Nanobody substitutions against a bacterial histidine triad nucleotide-binding protein

Target sequence: MADCLFCRMIDKELNASVVYEDKYVFAINDINPQAPVHVLIMPKQHISSLDDATEQNLELLGHIQLRAREIARQLGLEGHFRLTTNCGEKAGQRVFHLHYHLLGGDLLDVGVGQGVK

Starting nanobody: QVQLVETGGGLVQPGGSLRLSCTASGFYFSSYDMNWVRQAPGKGLEWLSSINAFVGKTTYADSVKGRFTISRDNAKNTLYLQMNSLQPDDTAVYFCAREDIYTPTDVLDYWGQGTQVTVSS

Here is the predicted structure of the unmutated complex.
Amino acid sequence: MADCLFCRMIDKELNASVVYEDKYVFAINDINPQAPVHVLIMPKQHISSLDDATEQNLELLGHIQLRAREIARQLGLEGHFRLTTNCGEKAGQRVFHLHYHLLGGDLLDVGVGQGVK
Amino acid sequence: QVQLVETGGGLVQPGGSLRLSCTASGFYFSSYDMNWVRQAPGKGLEWLSSINAFVGKTTYADSVKGRFTISRDNAKNTLYLQMNSLQPDDTAVYFCAREDIYTPTDVLDYWGQGTQVTVSS
Repeated sequence: MADCLFCRMIDKELNASVVYEDKYVFAINDINPQAPVHVLIMPKQHISSLDDATEQNLELLGHIQLRAREIARQLGLEGHFRLTTNCGEKAGQRVFHLHYHLLGGDLLDVGVGQGVK
Repeated sequence: QVQLVETGGGLVQPGGSLRLSCTASGFYFSSYDMNWVRQAPGKGLEWLSSINAFVGKTTYADSVKGRFTISRDNAKNTLYLQMNSLQPDDTAVYFCAREDIYTPTDVLDYWGQGTQVTVSS
């Protein structure tokens, strides 16, 4: 989507602090981290939210979660991370491109919805 | 170890059909995008078609669109290329190739030995 912030970062139209990228997945550091490690992990395909995913996305969604595990390992978080996604504005979603928050470090914030956007 | 073995090549008359198979081993076939590439005598490599790992989305080079059909059977670890309306210009060695999806580039990291297709009167 030409007006999506994350799509523009994926297309290299905007700069981003890229942590991981493969054919289907894009991951960047959050500019306002809520934990010592705060990475945003998303499909390159524009899907607005988890509520907009279809059965055709089944294997993509699995791939994202397995990539999240691998990213956590690379960042020293093996066995000690949280992976969350917000669906909809009332649940705290602010960018309408499906993304997961990978959170980790010594002092995890337990915030739900309000702590991660 | 990764292995890709193509079969089904041969001699065919113009207008004829062939079905190529590529049997994969040594990796989780269902998790990789797969491709067909050919090399005509004295020419460079020509990408023909790909099929993705997840939804099975297919793409084709313009030179073969409408005539060739890529498919896969993940239960048999086998990639297929159905080739119809063959012409002498389709004479080539045909390779199957695995795509490395764990980088942002479309790199074909493992190739079969190829199978010869010859289209001649």

The site on this histidine triad nucleotide-binding protein comprised a loop bearing K23 and Y24, the adjoining strand residue E21, and a helix presenting E59, L60, H63 and R67. The nanobody met the loop with CDR1, Y24 and the helix with CDR2, and all three parts with CDR3. Numbering runs sequentially along each chain and follows no antibody scheme. All structures and effects on binding were computed, so they are plausible guesses rather than measurements.

The first mutant was F54S+V55Y, in CDR2. F54 had rested against target Y24, E59, L60 and H63, while V55 had grazed target Q56. After these substitutions, the binder was predicted to bind far more loosely. No reliable pose emerged. Serine may have been too small and polar for the patch between loop and helix, though the added tyrosine could also have interfered.

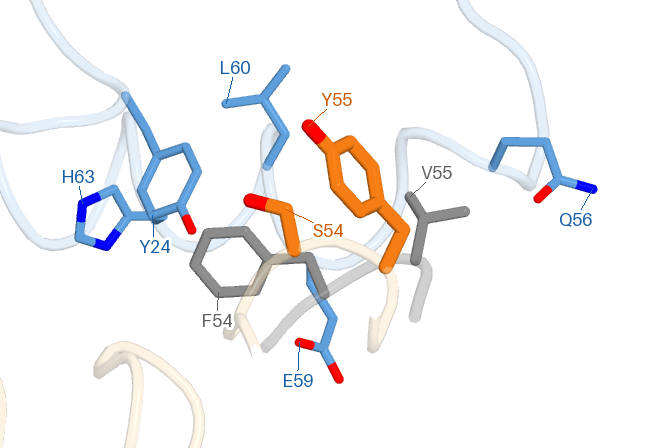
F54S+V55Y near target Y24, Q56, E59, L60 and H63, with old side chains gray, new ones orange and target residues blue. Here and below, any dashes link polar atoms that lie close in one sampled model; only those that persist from model to model count as bonds in the text.

F54I changed only the phenylalanine lying against that patch. In the computational screen, it was predicted to leave binding about unchanged, and it was not kept. I54 met the same target residues, while binder N52 gained a hydrogen bond to target Y24 and binder V55 settled against that ring. An aliphatic side chain could apparently stand in for the aromatic one.

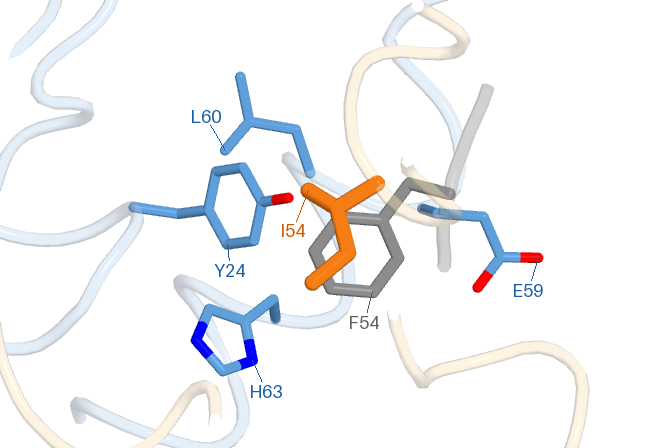
F54I with target Y24, E59, L60 and H63.

I101L altered a CDR3 residue that lay against target K23 and Y24 and shared a backbone hydrogen bond with K23. Its predicted effect was a large reduction in binding, with no dependable placement on the target. Since leucine matches isoleucine in size and hydrophobicity, shape probably mattered: isoleucine's beta branch may have suited both the packing and the backbone pairing.

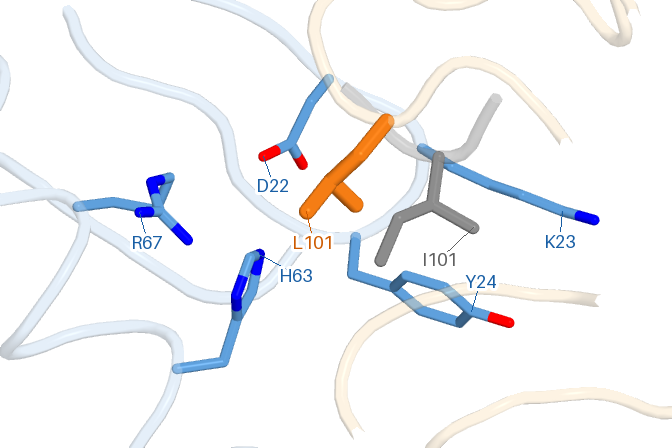
I101L with target D22, K23, Y24, H63 and R67.

I101L+Y102D added a change at Y102, whose ring had leaned on target H63 and R67. Were this pair adopted, the target would be expected to be held far more weakly. The pose was unresolved, and because I101L had done similar damage alone, the aspartate's share could not be judged.

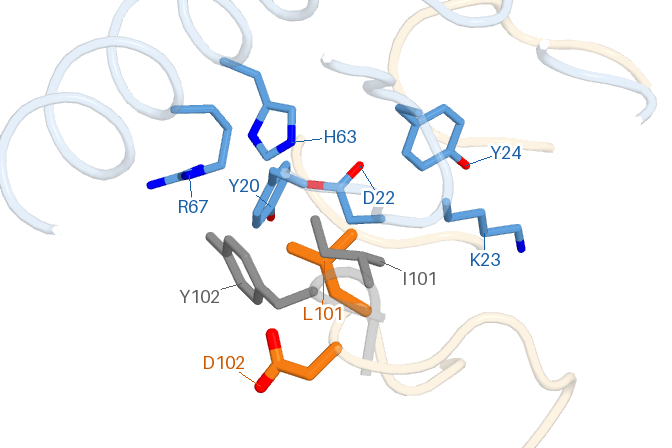
I101L+Y102D with target Y20, D22, K23, Y24, H63 and R67.

I101D+Y102G replaced the same residues, which together spanned the target's loop and helix. The pair severely compromised predicted affinity and gave no trustworthy pose. A charge at a nonpolar contact, the missing ring and glycine's flexibility could each have contributed.

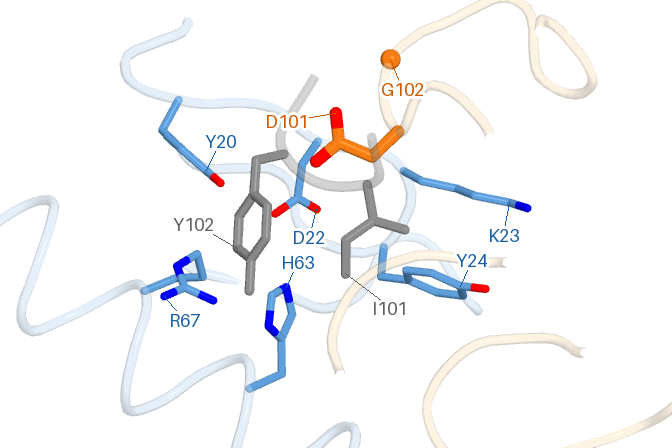
I101D+Y102G with target Y20, D22, K23, Y24, H63 and R67.

F54H+T103E changed the phenylalanine beside target Y24 and L60, and a CDR3 threonine whose backbone bonded to that of target K23. Afterwards, the modelled binder bound far more loosely and had no settled position. Histidine may have been too polar for the patch, or glutamate may have been repelled by target E21 and D22.

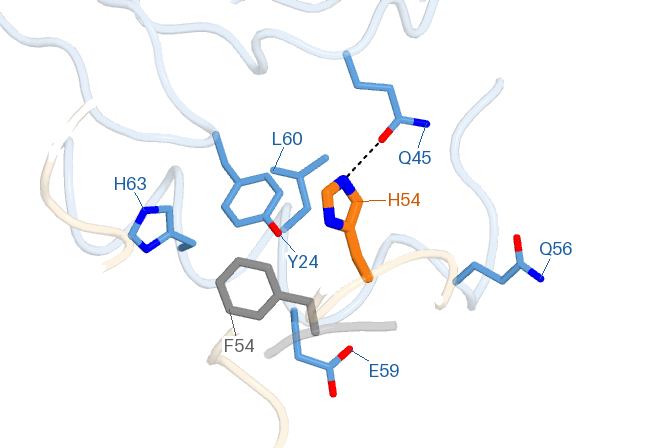
F54H with target Y24, Q45, Q56, E59, L60 and H63.

A53K+F54K put lysines where A53 had brushed target Y24 and E59 and where F54 had covered the adjoining patch. The screen predicted much weaker binding, without a credible complex. Any attraction to target E59 was presumably outweighed by crowding or by the cost of burying charge.

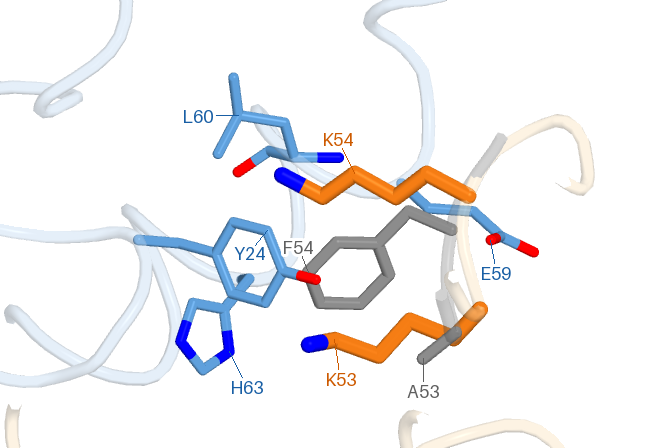
A53K+F54K laid onto the earlier design's pose, with target Y24, E59, L60 and H63.

Y102V+T103D replaced the ring against target H63 and R67 and the threonine bonded to target K23. What this did to computed binding was reduce it sharply. The pose was too uncertain to read, but valine's shorter reach and an acid near target E21 and D22 were both plausible causes.

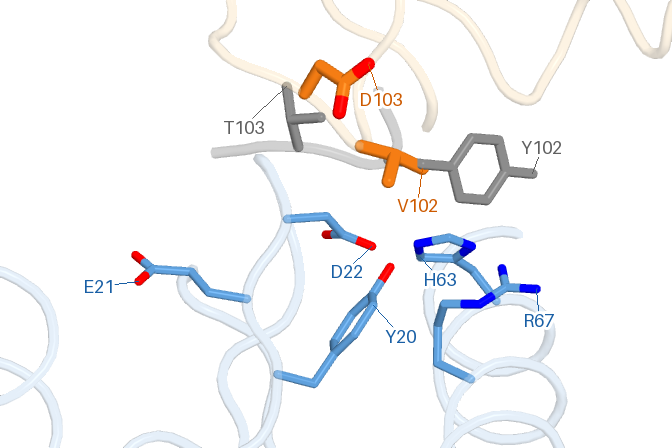
Y102V+T103D with target Y20, E21, D22, H63 and R67.

N52S+K57D involved the fringe of the CDR2 contact, where N52 had skimmed target Y24 and K57 had no lasting partner. With this pair, the target was expected to be held about equally tightly, so the starting design remained the best design so far. S52 likewise skimmed Y24 and D57 found no steady contact, which probably explained why even a charge reversal was tolerated.

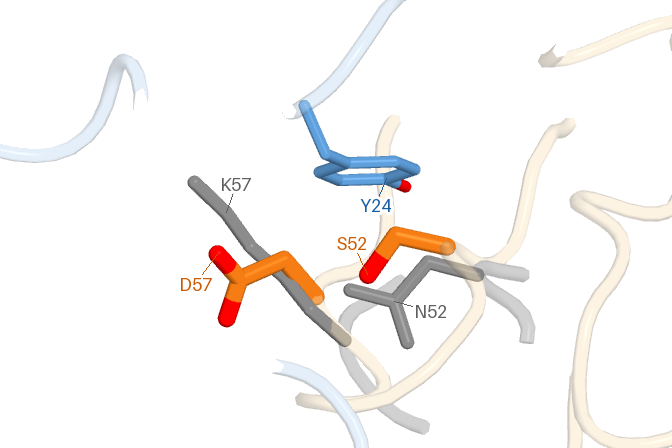
N52S+K57D with target Y24.

V55I+D106N changed residues that had lightly touched target Q56 and K23, respectively. The pair boosted predicted affinity, and this mutant became the best design so far. I55 now grazed target Q45, N106 still grazed K23, and binder N52 gained a hydrogen bond to target Y24. CDR2 may have seated better, but neither substitution could be credited alone.

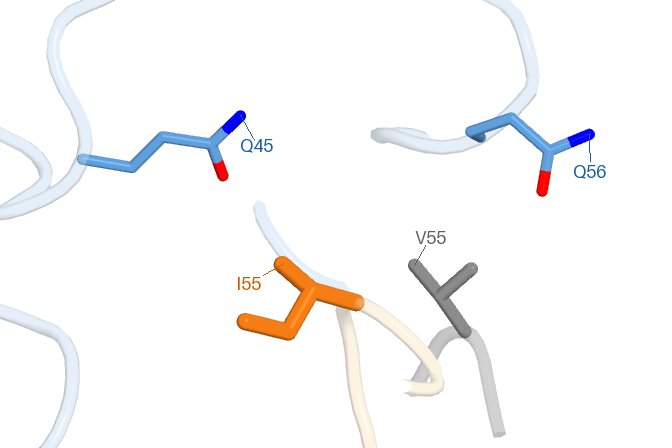
V55I with target Q45 and Q56.

Y102S, made on that new background, removed the ring lying against target H63 and R67. After the substitution, the binder was predicted to bind more loosely. S102 only brushed target Y20, E21 and D22, suggesting that a large side chain was needed to reach the helix, where histidine and arginine offer flat surfaces to an aromatic ring.

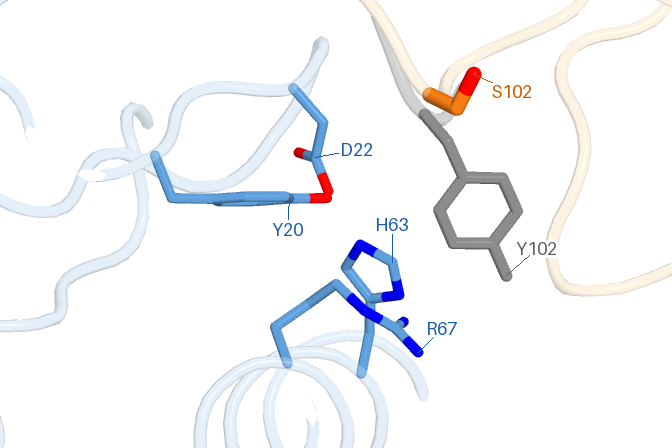
Y102S with target Y20, D22, H63 and R67.

D33W+P104H altered CDR1 and CDR3. D33 had sat against target K23 and Y24, forming a salt bridge with the first and a hydrogen bond with the second, and P104 had rested on target E21. The screen predicted greatly weakened binding and gave no reliable pose. Tryptophan could not have kept the salt bridge, though losing the rigid proline may also have mattered.

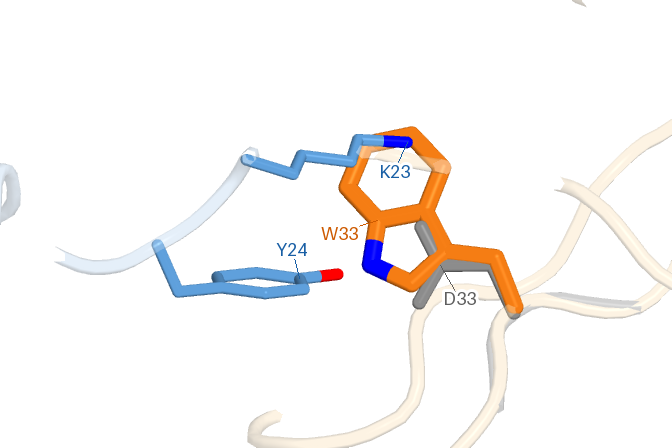
D33W laid onto the earlier design's pose, with target K23 and Y24.

T103D+V107E introduced acids at T103, a backbone partner of target K23, and at V107, which had no stable target contact. The predicted effect was to reduce binding. Neither new residue engaged the target steadily, and both the backbone bond and the contact of binder P104 with target E21 disappeared. Repulsion from target E21 and D22 may have displaced this stretch of CDR3.

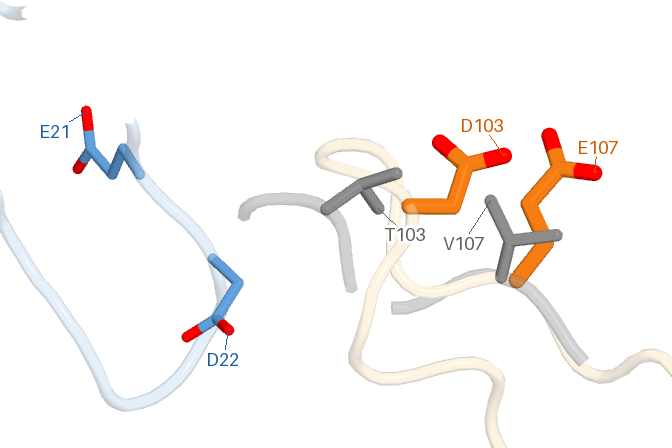
T103D+V107E with target E21 and D22.

G56P replaced a CDR2 glycine that had made no consistent contact. With proline there, the target was expected to be held more tightly, and G56P joined V55I+D106N in the best design so far. P56 only grazed target Q56, so the contacts hardly explained the gain. Proline may have stiffened the loop in a favorable shape.

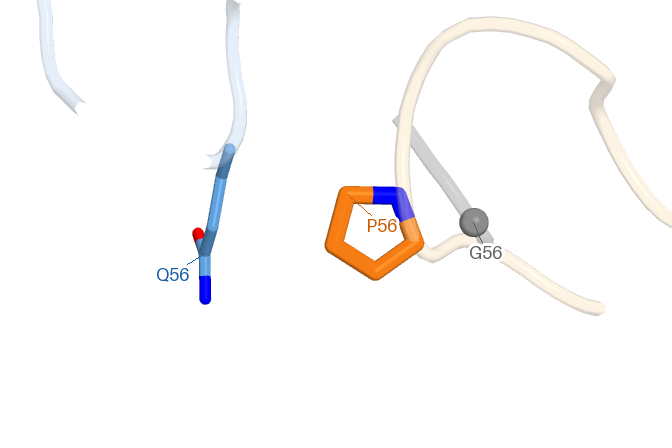
G56P with target Q56.

F54S+T103D changed the ring against target Y24, E59, L60 and H63, along with a threonine that now only skimmed target E21, D22 and K23. The pair badly compromised modelled affinity and left the pose undetermined. Both substitutions had appeared in earlier weakened mutants, and lost nonpolar packing may have compounded charge repulsion.

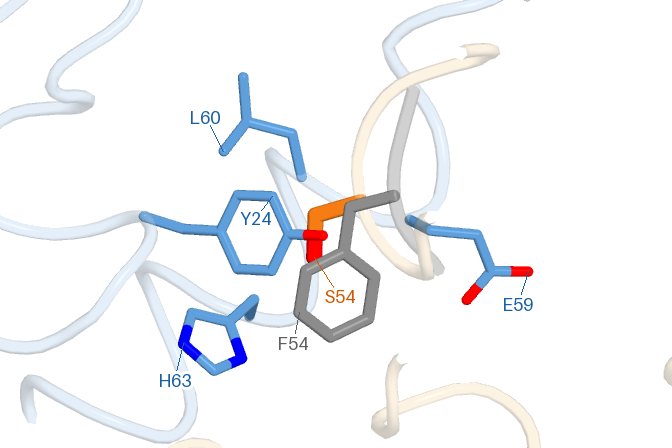
F54S with target Y24, E59, L60 and H63.

N52R+N106D replaced the asparagine hydrogen-bonded to target Y24 and restored aspartate where N106 had brushed target K23. After these substitutions, computed binding was looser. D106 formed a salt bridge with K23, but R52 brought a positive charge close to that lysine, and binder D33 lost its packing against it. The disturbance probably cost more than the new bridge returned.

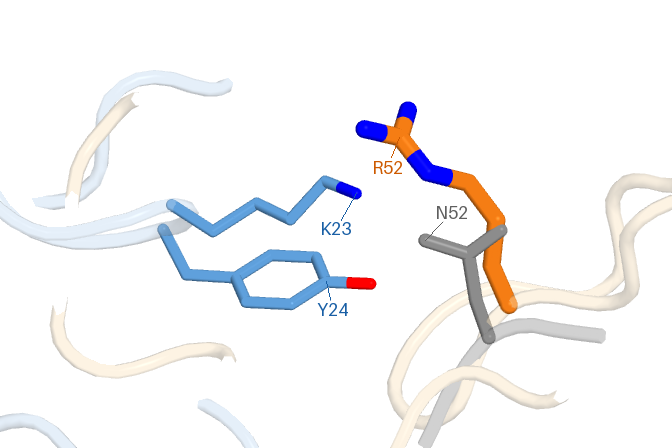
N52R with target K23 and Y24.

N52R+P104Y again changed the hydrogen-bond partner of target Y24, this time with the proline resting on target E21. The screen predicted far weaker binding, and no convincing complex formed. Arginine near target K23 and a bulky ring in place of proline were both possible culprits.

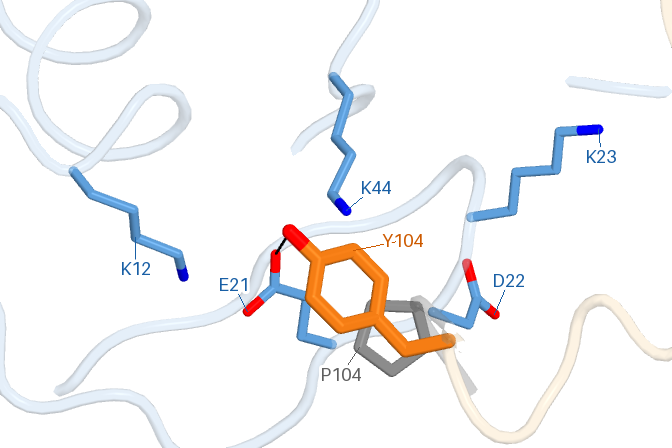
P104Y with target K12, E21, D22, K23 and K44.

N52S+F54V shortened both the side chain bonded to target Y24 and the one against target Y24, E59, L60 and H63. Its predicted effect was to improve binding, and it was kept. S52 preserved the hydrogen bond, while V54 packed against Y24, L60 and H63 and made a backbone hydrogen bond with L60. Binder P56 settled onto target Q56, although binder D33 lost its packing on target K23. The smaller residues may together have let CDR2 approach the helix more closely.

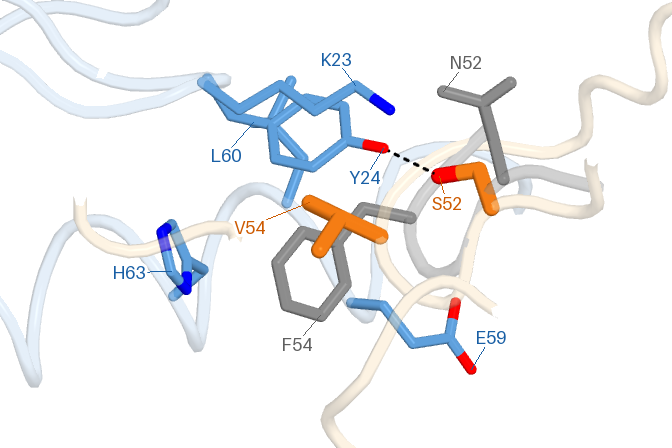
N52S+F54V with target K23, Y24, E59, L60 and H63.

The best design overall was thus N52S+F54V+V55I+G56P+D106N. It was predicted to bind far better than the starting nanobody, with a confidently modelled interface.

Final nanobody: QVQLVETGGGLVQPGGSLRLSCTASGFYFSSYDMNWVRQAPGKGLEWLSSISAVIPKTTYADSVKGRFTISRDNAKNTLYLQMNSLQPDDTAVYFCAREDIYTPTNVLDYWGQGTQVTVSS

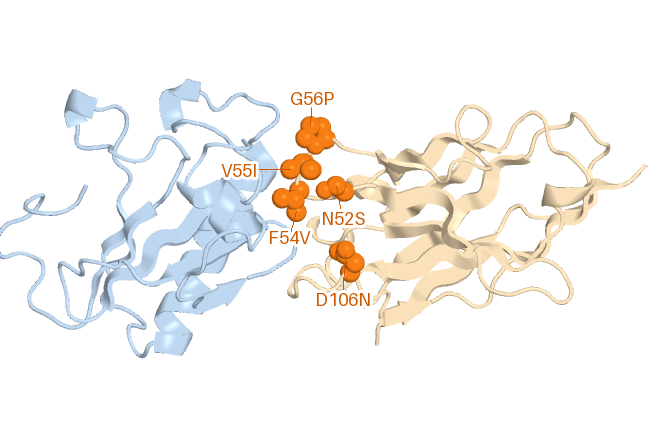
The whole final complex, with the target pale blue, the binder pale orange and the side chains that differ from the start as orange spheres.

The predictions favored a binder built around target K23 and Y24. Acids at binder positions 33 and 99 formed salt bridges with the lysine, D33 and a small polar residue at 52 hydrogen-bonded to the tyrosine, and the backbones of binder I101 and T103 paired with that of K23. They favored isoleucine over leucine at 101, tyrosine at 102 against target H63 and R67, and keeping proline at 104 beside target E21. In CDR2 they favored a hydrophobic residue at 54, not necessarily aromatic, with binder V54 and I55 finally covering target Y24 and L60 and a rigid P56 meeting target Q56.

They argued against reshaping binder I101 or shrinking Y102. On the less direct evidence of combined substitutions, they also disfavored polar or charged residues at 54, acids at 103, arginine at 52, and bulky rings at 33 or 104.